# Designing a nanobody against a bacterial DUF1330 protein

The target is a bacterial DUF1330 domain-containing protein.

Target sequence: MKSYVLGLLYMDNWDWYEKYYPATAKLIDEHGGKYLASGVKPDMKEGNEQPSAYVLLEFPDLASAQNWYQDPKYQSLKDLRMTGGRSEIYIIPGGV

Starting nanobody, numbered sequentially along the chain: EVQLVESGGGLVQAGGSLRLSCVASGIDIERHFMAWYRQPPGNERDWVATIIDDSTRYADSVKGRFTVSRDNAKNTLYLQMNSLEPEDTATYYCWDNNNRIWGQGTLVTVSS

Backbone model:
């Protein structure tokens, strides 16, 4: 059963991005994940805080998504991302 | 379908300037992480500049000489290149990071 990761980013700066993205994309791929969608300023229909950016990932199962997020190699990348601002990261068990 | 078409390359003397354009279709570049890369002859592609919303970032080798910008109404990404050096000779590519799509490239040759 596929699983998903939703990231909503609230960024003050993007100074971290060029170091973060290639390494993170490689690590996501190593865990069987792929990018389904991403972009700047999703069209907010409800709510009161506009995200700076969004990302939606798909993994083959919940375990793969959890293993990616807990991967020791990801921890320093996560810390790097946090230097730019705050994030809301959700691992979503997939399927119906 | 996403297409990126670069233009504005050519032959220029050292110290000169050029402005490259990348016209996009199939996306709103305002909503994507857009970048310029370059591939010097016989070398790999190197990152040049990135624009994300209103934030710009540059490789150290071009900082202060190159400026990335966009015109949302024309859906066009620009790279203004000033104080060009022979080491800037390369094919320049537009990159849509979100779709992972390259343009066809435009050749810039800087003569000494």
């Amino acid at each position: 059963m596929k699983s998903y990761v939703l990231g909503l980013l609230y960024m003050d700066n993007w100074d971290w991005y060029e170091k973060y993205y290639p390494a993170t994309a490689k690590l996501i791929d190593e865990h069987g994940g792929k990018y389904l969608a991403s972009g700047v300023k999703p069209d907010m229909k409800e709510g009161n805080e506009q995200p700076s950016a969004y990302v939606l990932l798909e993994f083959p199962d919940l375990a793969s998504a959890q293993n990616w997020y807990q991967d020791p190699k990801y921890q320093s990348l996560k810390d790097l991302r946090m230097t730019g601002g705050r994030s809301e990261i959700y691992i979503i068990p997939g399927g119906v | 379908e996403v297409q990126l078409v670069e233009s504005g390359g050519g032959l220029v003397q050292a110290g000169g300037s050029l402005r490259l354009s990348c016209v996009a279709s199939g996306i709103d570049i305002e909503r994507h992480f857009m970048a310029w890369y370059r591939q010097p002859p016989g070398n790999e592609r190197d990152w040049v500049a990135t624009i994300i919303d209103d934030s710009t970032r540059y490789a150290d080798s071009v900082k202060g000489r190159f400026t990335v910008s966009r015109d949302n109404a024309k859906n066009t990404l620009y790279l203004q290149m000033n104080s060009l050096e022979p080491e800037d000779t390369a094919t320049y590519y537009c990159w849509d990071n979100n779709n992972r799509i390259w343009g066809q490239g435009t050749l810039v040759t800087v003569s000494s």

All structures and binding outcomes here are computed predictions, with no experiments behind them.

## Trial 1

How does the binder mutation Arg57Ile look for predicted binding?

Promising: predicted binding improves, and this design becomes the baseline for what follows. In the binder's CDR2 loop, Arg57 forms salt bridges with the target's Asp15 and Glu18 and hydrogen-bonds to the Asp15 backbone. Isoleucine gives these up and rests against the target's Trp14, while the binder's Trp47 gains a hydrogen bond to Glu18. Exposed salt bridges often contribute little, so a compact hydrophobic contact may be worth more here.

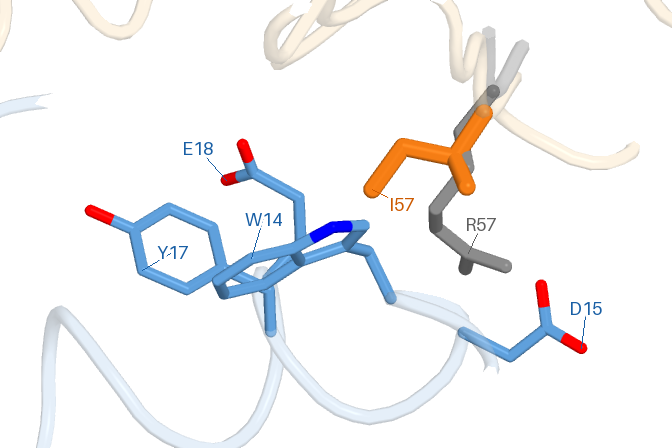
Arg57Ile beside the target's Trp14, Asp15, Tyr17 and Glu18, with the old side chain gray, the new one orange and target residues blue. These views use one predicted model apiece and draw its polar contacts as dashes; the text goes by what most predictions agree on, which may be fewer bonds.

## Trial 2

Should the Phe33Leu variant be expected to bind worse than the baseline?

Yes, far worse, so Phe33 stays. This CDR1 ring lies against the target's Trp14, Tyr17, Gly39, Val40 and Ala53, spanning loop, helix and strand. Leucine retains only Tyr17, and a new contact between the binder's Ser55 and Trp14 does not compensate. Leucine is still hydrophobic, so its shape probably suits this hollow poorly.

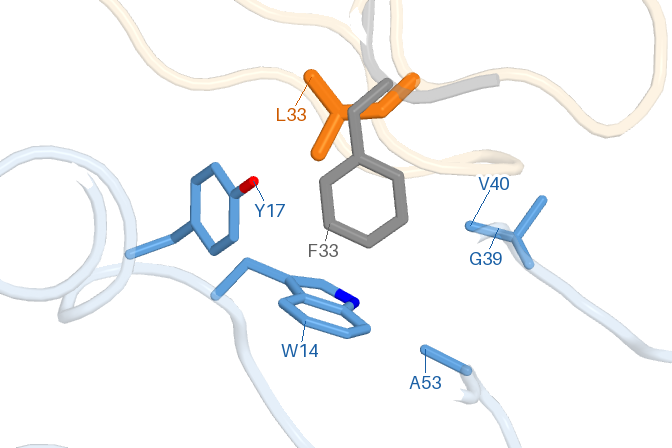
Phe33Leu with the target's Trp14, Tyr17, Gly39, Val40 and Ala53.

## Trial 3

Is predicted binding better after Asn98Ser, or not?

Better, yes, and Ser98 joins the baseline. In CDR3, Asn98 hydrogen-bonds to both the backbone and the side chain of the target's Ser38, a strand residue. Serine keeps only the backbone bond. The contacts alone do not explain the gain, though a smaller polar group may sit more easily against the strand.

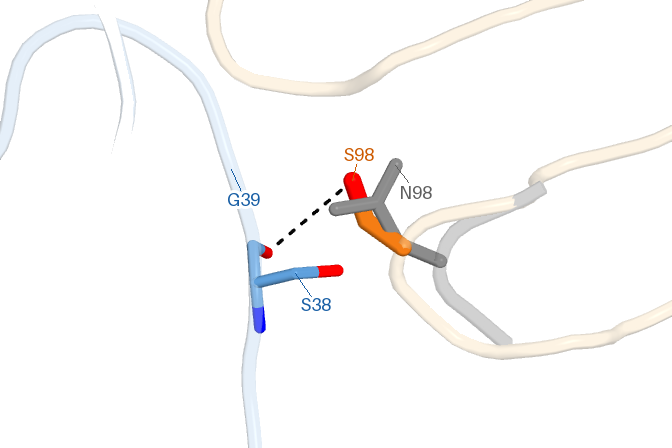
Asn98Ser next to the target's Ser38 and Gly39.

## Trial 4

Consider His32Phe. Does it raise, lower or preserve predicted binding?

It roughly preserves it, and the baseline keeps His32. This CDR1 histidine only grazes the target's Val40. Phenylalanine also brushes Ser38, Gly39 and Tyr54, without settling against any of them. The binder's Arg31 loses a hydrogen bond to the backbone of the target's Lys41, and its Asp53 loses contact with Val40. Extra hydrophobic surface seems to offer little at so peripheral a position.

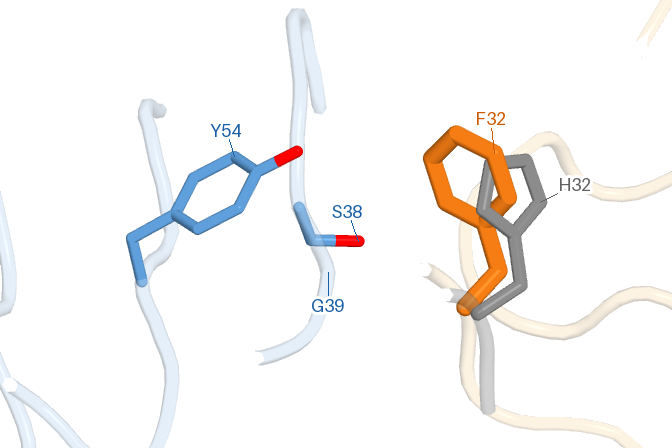
His32Phe near the target's Ser38, Gly39 and Tyr54.

## Trial 5

What is the outlook for binding with Ile52Gly?

Very poor: predicted binding deteriorates sharply, and the mutation is dropped. Ile52 in CDR2 nestles against the target's Trp14 and Tyr17, whereas glycine has no side chain and only skims Val40. The surroundings shift too: the binder's Thr50 loses its hydrogen bond to the target's Glu18, the salt bridge to the target's Lys41 passes from Asp53 to Asp54, and the binder's Arg70 comes near that like-charged lysine. Leaving the aromatic patch uncovered is the likely main cost.

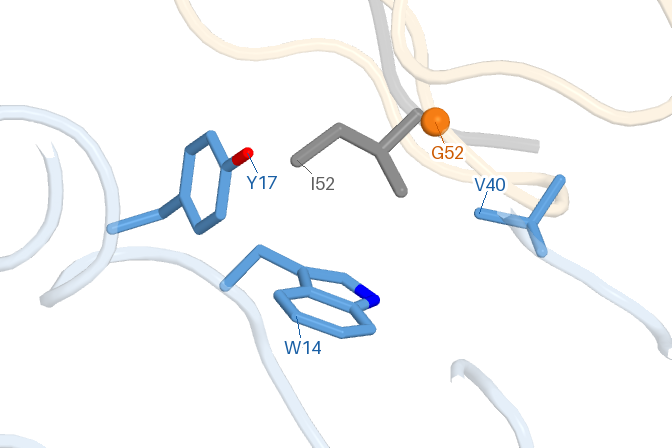
Ile52Gly with the target's Trp14, Tyr17 and Val40.

## Trial 6

Is the Asp53Glu variant predicted to bind worse than the baseline?

No, about the same, and Asp53 is retained. This CDR2 aspartate touches the target's Val40 and Lys41 and pairs with the lysine's charge. The longer glutamate keeps Val40 but exchanges Lys41 for a hydrogen bond to the target's Trp14 and contact with its Ser52. The trade appears even, suggesting that this salt bridge is replaceable.

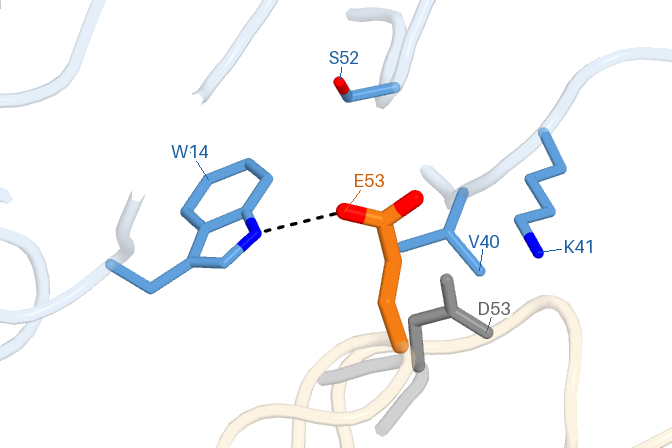
Asp53Glu among the target's Trp14, Val40, Lys41 and Ser52.

## Trial 7

Do Thr50Tyr and Ser55Tyr together improve predicted binding, or not?

They do, and both enter the baseline. In CDR2, Thr50 offers a hydrogen bond to the target's Glu18, and Ser55 hardly reaches its Trp14. Tyr50 instead lies against Tyr17 and Glu18 on the helix, while Tyr55 covers Asn13, Trp14 and Asp15 in the loop and hydrogen-bonds to Asp15. The binder's Arg31, Asn97 and Arg100 also gain contact with the target's Val40, Tyr17 and Tyr35, respectively. Tyrosine's broad ring and polar tip plausibly suit this mixed aromatic and acidic surface, but the credit belongs to the pair.

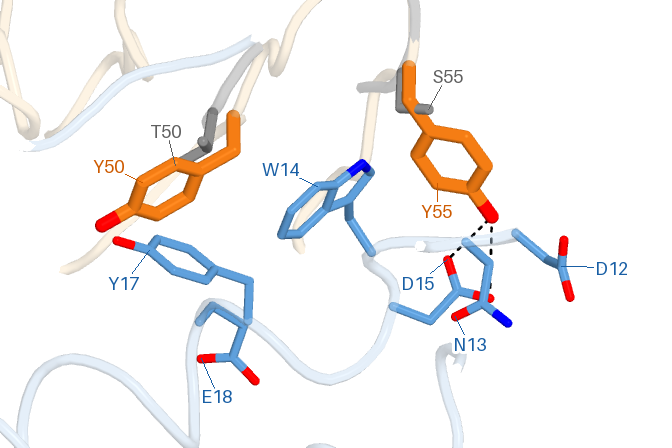
Thr50Tyr and Ser55Tyr along the target's Asp12, Asn13, Trp14, Asp15, Tyr17 and Glu18.

## Trial 8

Take Asn97Met. Does predicted binding rise, fall or hold?

It falls, so Asn97 remains. This CDR3 residue sits against the target's helical Tyr17 and Tyr21 and hydrogen-bonds to Tyr17. Methionine touches both rings but loses the bond. The target's Glu18 also loses its hydrogen bond with the binder's Trp47 and its contact with Ile57, which by now rests against it. A small polar partner seems to serve these tyrosines better than a greasy one.

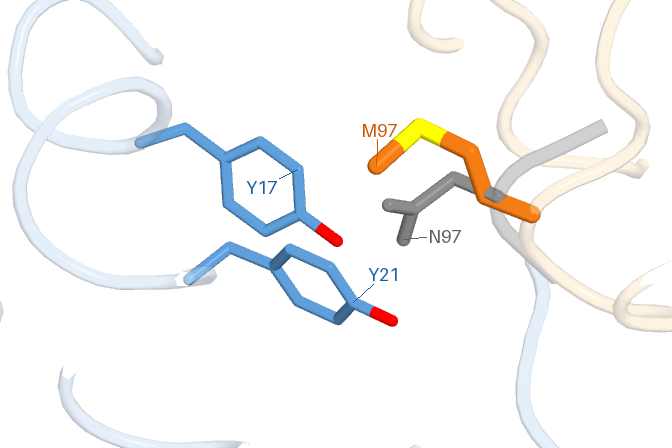
Asn97Met against the target's Tyr17 and Tyr21.

## Trial 9

How does Phe33Ile combined with Tyr55Ser look for predicted binding?

Unremarkable, with binding about unchanged, so neither is adopted. Ile33 keeps the target's Tyr17 and Val40 but lets go of Trp14, Gly39 and Ala53. Ser55 gives up the tyrosine's hold on the target's loop and only brushes Trp14. The binder's Ser98 adds a backbone hydrogen bond to the target's Ser38, but the contacts do not really explain why so much loss is tolerated. Neither Phe33 nor Tyr55 appears indispensable in every setting.

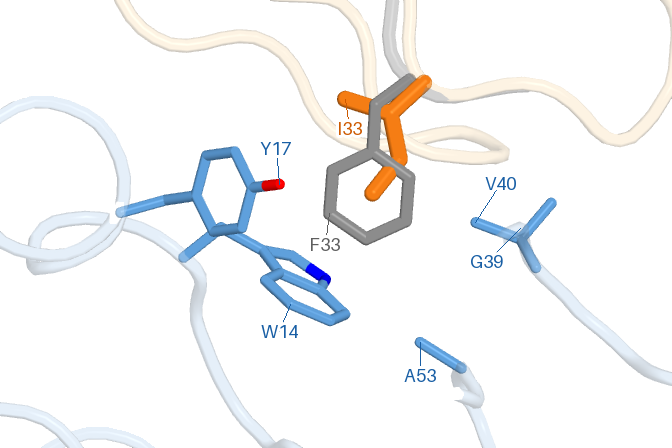
Phe33Ile with the target's Trp14, Tyr17, Gly39, Val40 and Ala53.

## Trial 10

Would a variant carrying Ser98Arg and Arg100Tyr be expected to bind worse than the baseline?

Yes, much worse, and both are discarded. Arg98 loses serine's hydrogen bond to the backbone of the target's Ser38 and scarcely touches that residue. Arg100 hydrogen-bonds to the target's Tyr21 and leans on Tyr35, whereas Tyr100 finds no stable contact. The binder's Asn97 and Ile57 also sit less closely against the target's helix. CDR3 seems to lose much of its grip, though the cost cannot be divided between the mutations.

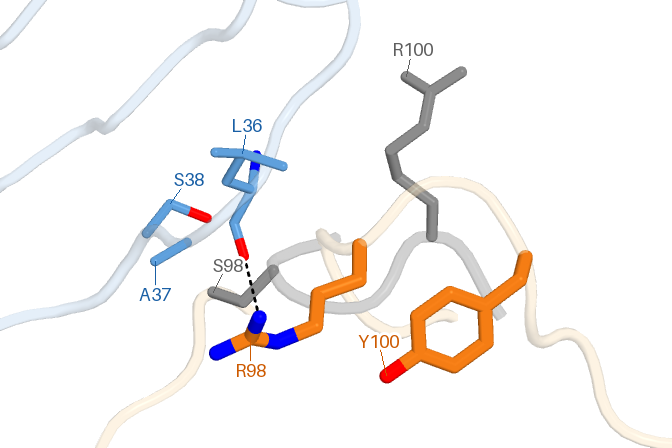
Ser98Arg and Arg100Tyr near the target's Leu36, Ala37 and Ser38, with the old binder laid onto the new pose.

## Trial 11

Is predicted binding better after Arg100Val, or not?

It is worse, and Arg100 stays. Valine barely reaches the target's Tyr21, forfeiting the hydrogen bond there and the contact with Tyr35. The binder's Arg31 also loses side-chain contact with the target's Val40. With this CDR3 position changed alone, arginine's value is clearer: its flexible reach and hydrogen-bonding tip probably let it engage both tyrosines.

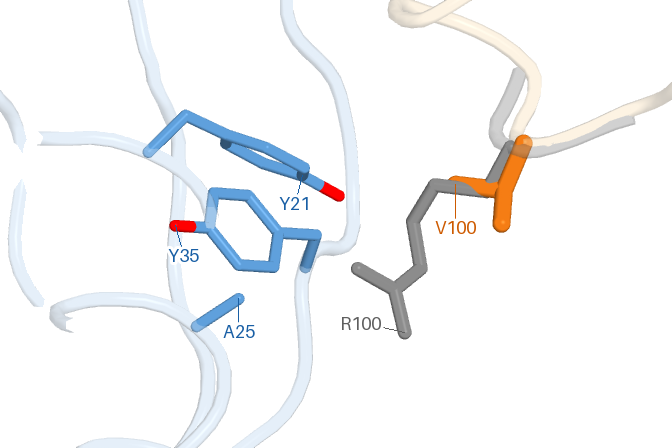
Arg100Val near the target's Tyr21, Ala25 and Tyr35.

## Trial 12

Consider Ile52Asp with Asp53Arg. Does the pair raise, lower or preserve predicted binding?

It lowers it greatly, and the baseline stands. The variant cannot be placed on the target with confidence, so its contacts are unknown. Chemistry suggests possible causes: Asp52 puts a charge where isoleucine covers the target's Trp14 and Tyr17, and Arg53 puts a positive charge where aspartate pairs with the target's Lys41. Either or both could be responsible.

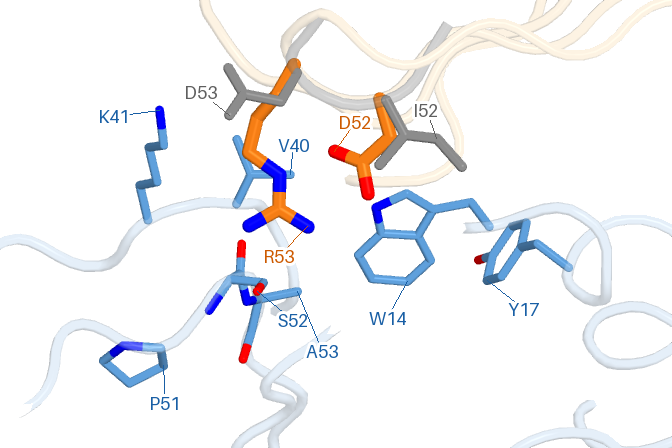
Ile52Asp and Asp53Arg laid onto the earlier design's pose, near the target's Trp14, Tyr17, Val40, Lys41, Pro51, Ser52 and Ala53.

## Trial 13

How does Ile52Leu fare in predicted binding?

Badly: binding deteriorates steeply, so Ile52 is kept. Leucine meets the target's Trp14 and Tyr17 just as isoleucine does. Elsewhere, the binder's Tyr55 loosens against the target's Asp15, and its Asn97 loosens against Tyr17 while gaining a hydrogen bond to Tyr21. These shifts hardly account for so large a drop. Isoleucine's branch next to the backbone may provide a fit that its isomer cannot.

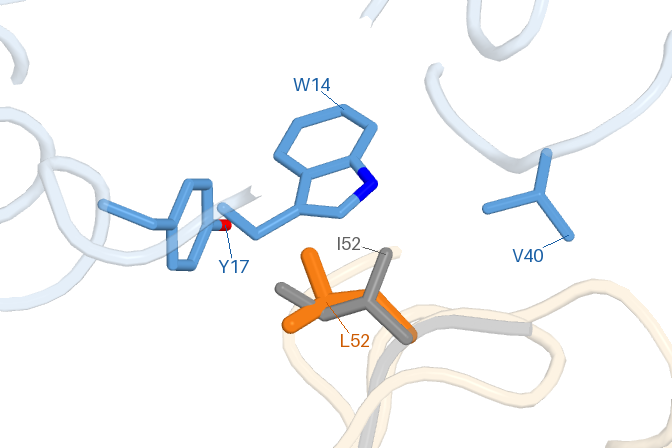
Ile52Leu against the target's Trp14, Tyr17 and Val40.

## Trial 14

Should Phe33Met together with Tyr55Lys be expected to bind worse than the baseline?

No, about the same, and the baseline is unchanged. Flexible Met33 retains the target's Trp14, Tyr17 and Val40, missing Gly39 and Ala53. Lys55 lies along the target's Asp12 and Trp14 but gives up Asn13 and Asp15. The target's Lys41 trades its salt bridge with the binder's Asp53 for bridges with Glu30 and Asp54. Gains and losses may cancel, leaving each mutation's own effect unknown.

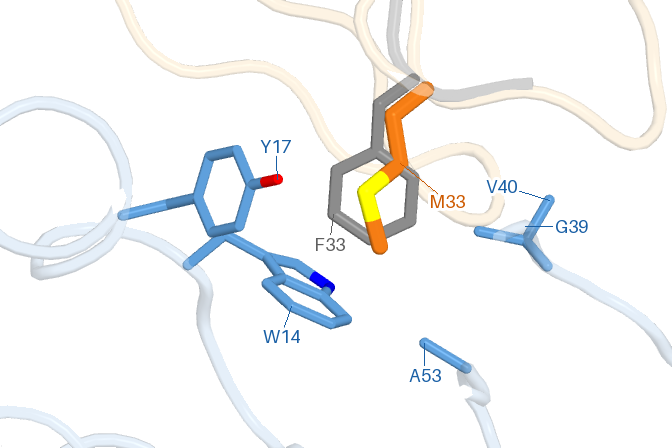
Phe33Met with the target's Trp14, Tyr17, Gly39, Val40 and Ala53.

## Trial 15

Does Asn97Trp make predicted binding better, or not?

No, it makes it far worse, and Asn97 is retained. Tryptophan touches the target's Tyr17 and Tyr21 and extends to Pro22, but like methionine it loses the hydrogen bond to Tyr17. The binder's Trp47, Ile57 and Tyr55 also shed interactions with the target's Glu18 and Asp15. The bulky ring may nudge the binder away from the helix, which would explain a heavier penalty than methionine's.

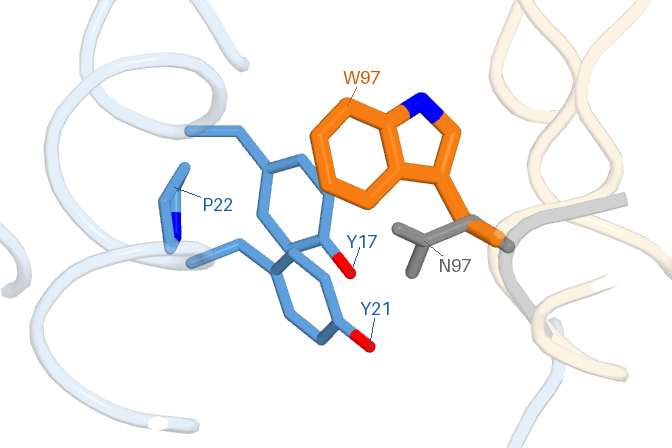
Asn97Trp against the target's Tyr17, Tyr21 and Pro22.

## Trial 16

Take Ile52Phe. Is predicted binding raised, lowered or preserved?

Lowered by a wide margin, so the mutation is set aside. Phenylalanine keeps the target's Trp14 and Tyr17 and adds Val40, while the binder's Tyr55 again loosens against the target's Asp15. The contacts give little hint of such a penalty. Since glycine, leucine and phenylalanine all fare poorly, this position probably demands a precise shape.

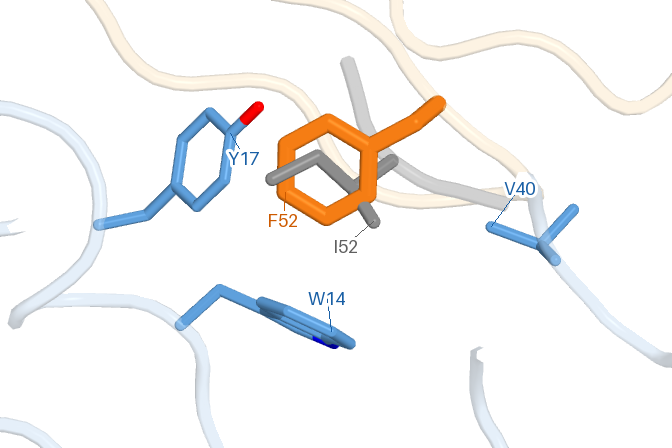
Ile52Phe against the target's Trp14, Tyr17 and Val40.

## Trial 17

What do the predictions make of Tyr55Met?

Binding is predicted to deteriorate greatly, and Tyr55 stays. Methionine still touches the target's Asn13 and Trp14 but loses both the contact and the hydrogen bond with Asp15. The binder's Trp47 and Ile57 lose interactions with the target's Glu18 as well. Losing Asp15 cannot be the whole explanation, because serine and lysine lose it too and are tolerated alongside changes at position 33. The effect probably depends on how the surrounding interface settles.

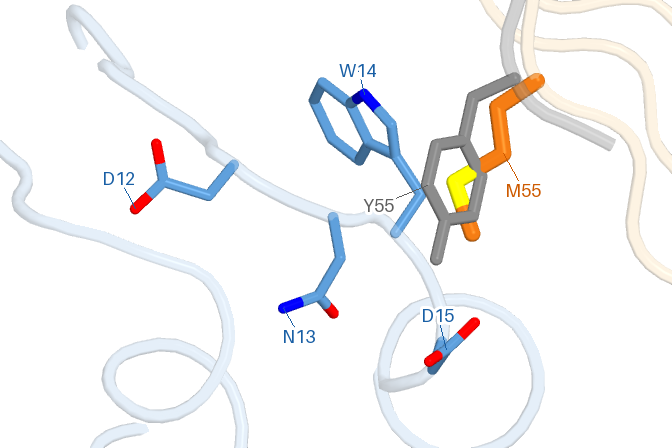
Tyr55Met beside the target's Asp12, Asn13, Trp14 and Asp15.

## What this target wants from a binder

The best design is the one from trial 7, carrying Thr50Tyr, Ser55Tyr, Arg57Ile and Asn98Ser. It is predicted to bind far better than the starting nanobody, with a confidently modelled interface.

Final sequence: EVQLVESGGGLVQAGGSLRLSCVASGIDIERHFMAWYRQPPGNERDWVAYIIDDYTIYADSVKGRFTVSRDNAKNTLYLQMNSLEPEDTATYYCWDNSNRIWGQGTLVTVSS

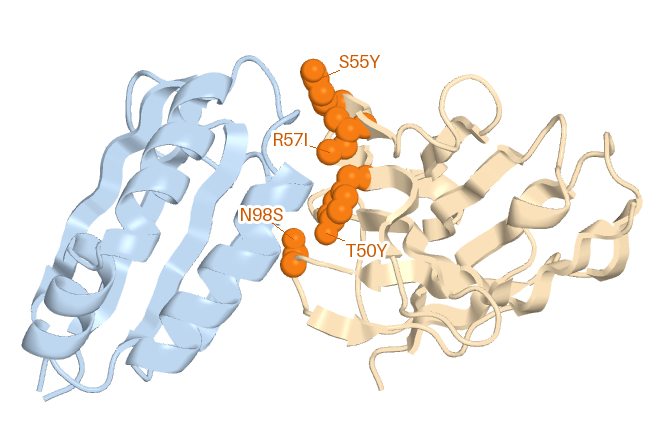
The final complex, with the target pale blue, the binder pale orange and the side chains that differ from the start shown as orange spheres.

The predictions favor well-fitted hydrophobic cover over the target's Trp14 and Tyr17. Binder position 52 is the most exacting and prefers isoleucine to every alternative tried. Phenylalanine gives the widest coverage at 33, where leucine does poorly and isoleucine and methionine hold level in combination with changes at 55. Along the target's Asn13 to Glu18, the favored binder residues are the tyrosine pair at 50 and 55 and isoleucine rather than arginine at 57, with framework Trp47 bonding to Glu18.

In CDR3, the predictions favor polar side chains: Asn97 for the target's Tyr17, a small Ser98 for the Ser38 backbone, and a long Arg100 for Tyr21 and Tyr35. The binder's Arg31 makes a backbone hydrogen bond with the target's Val40, position 53 accepts either acidic residue, and phenylalanine at 32 adds nothing evident.

The predictions argue against reshaping position 52, adding hydrophobic bulk at 97, shortening 100 to valine or placing methionine alone at 55. They also disfavor the paired mutations Ile52Asp with Asp53Arg and Ser98Arg with Arg100Tyr. On this surface, a side chain's fit appears to matter more than how many target residues it touches.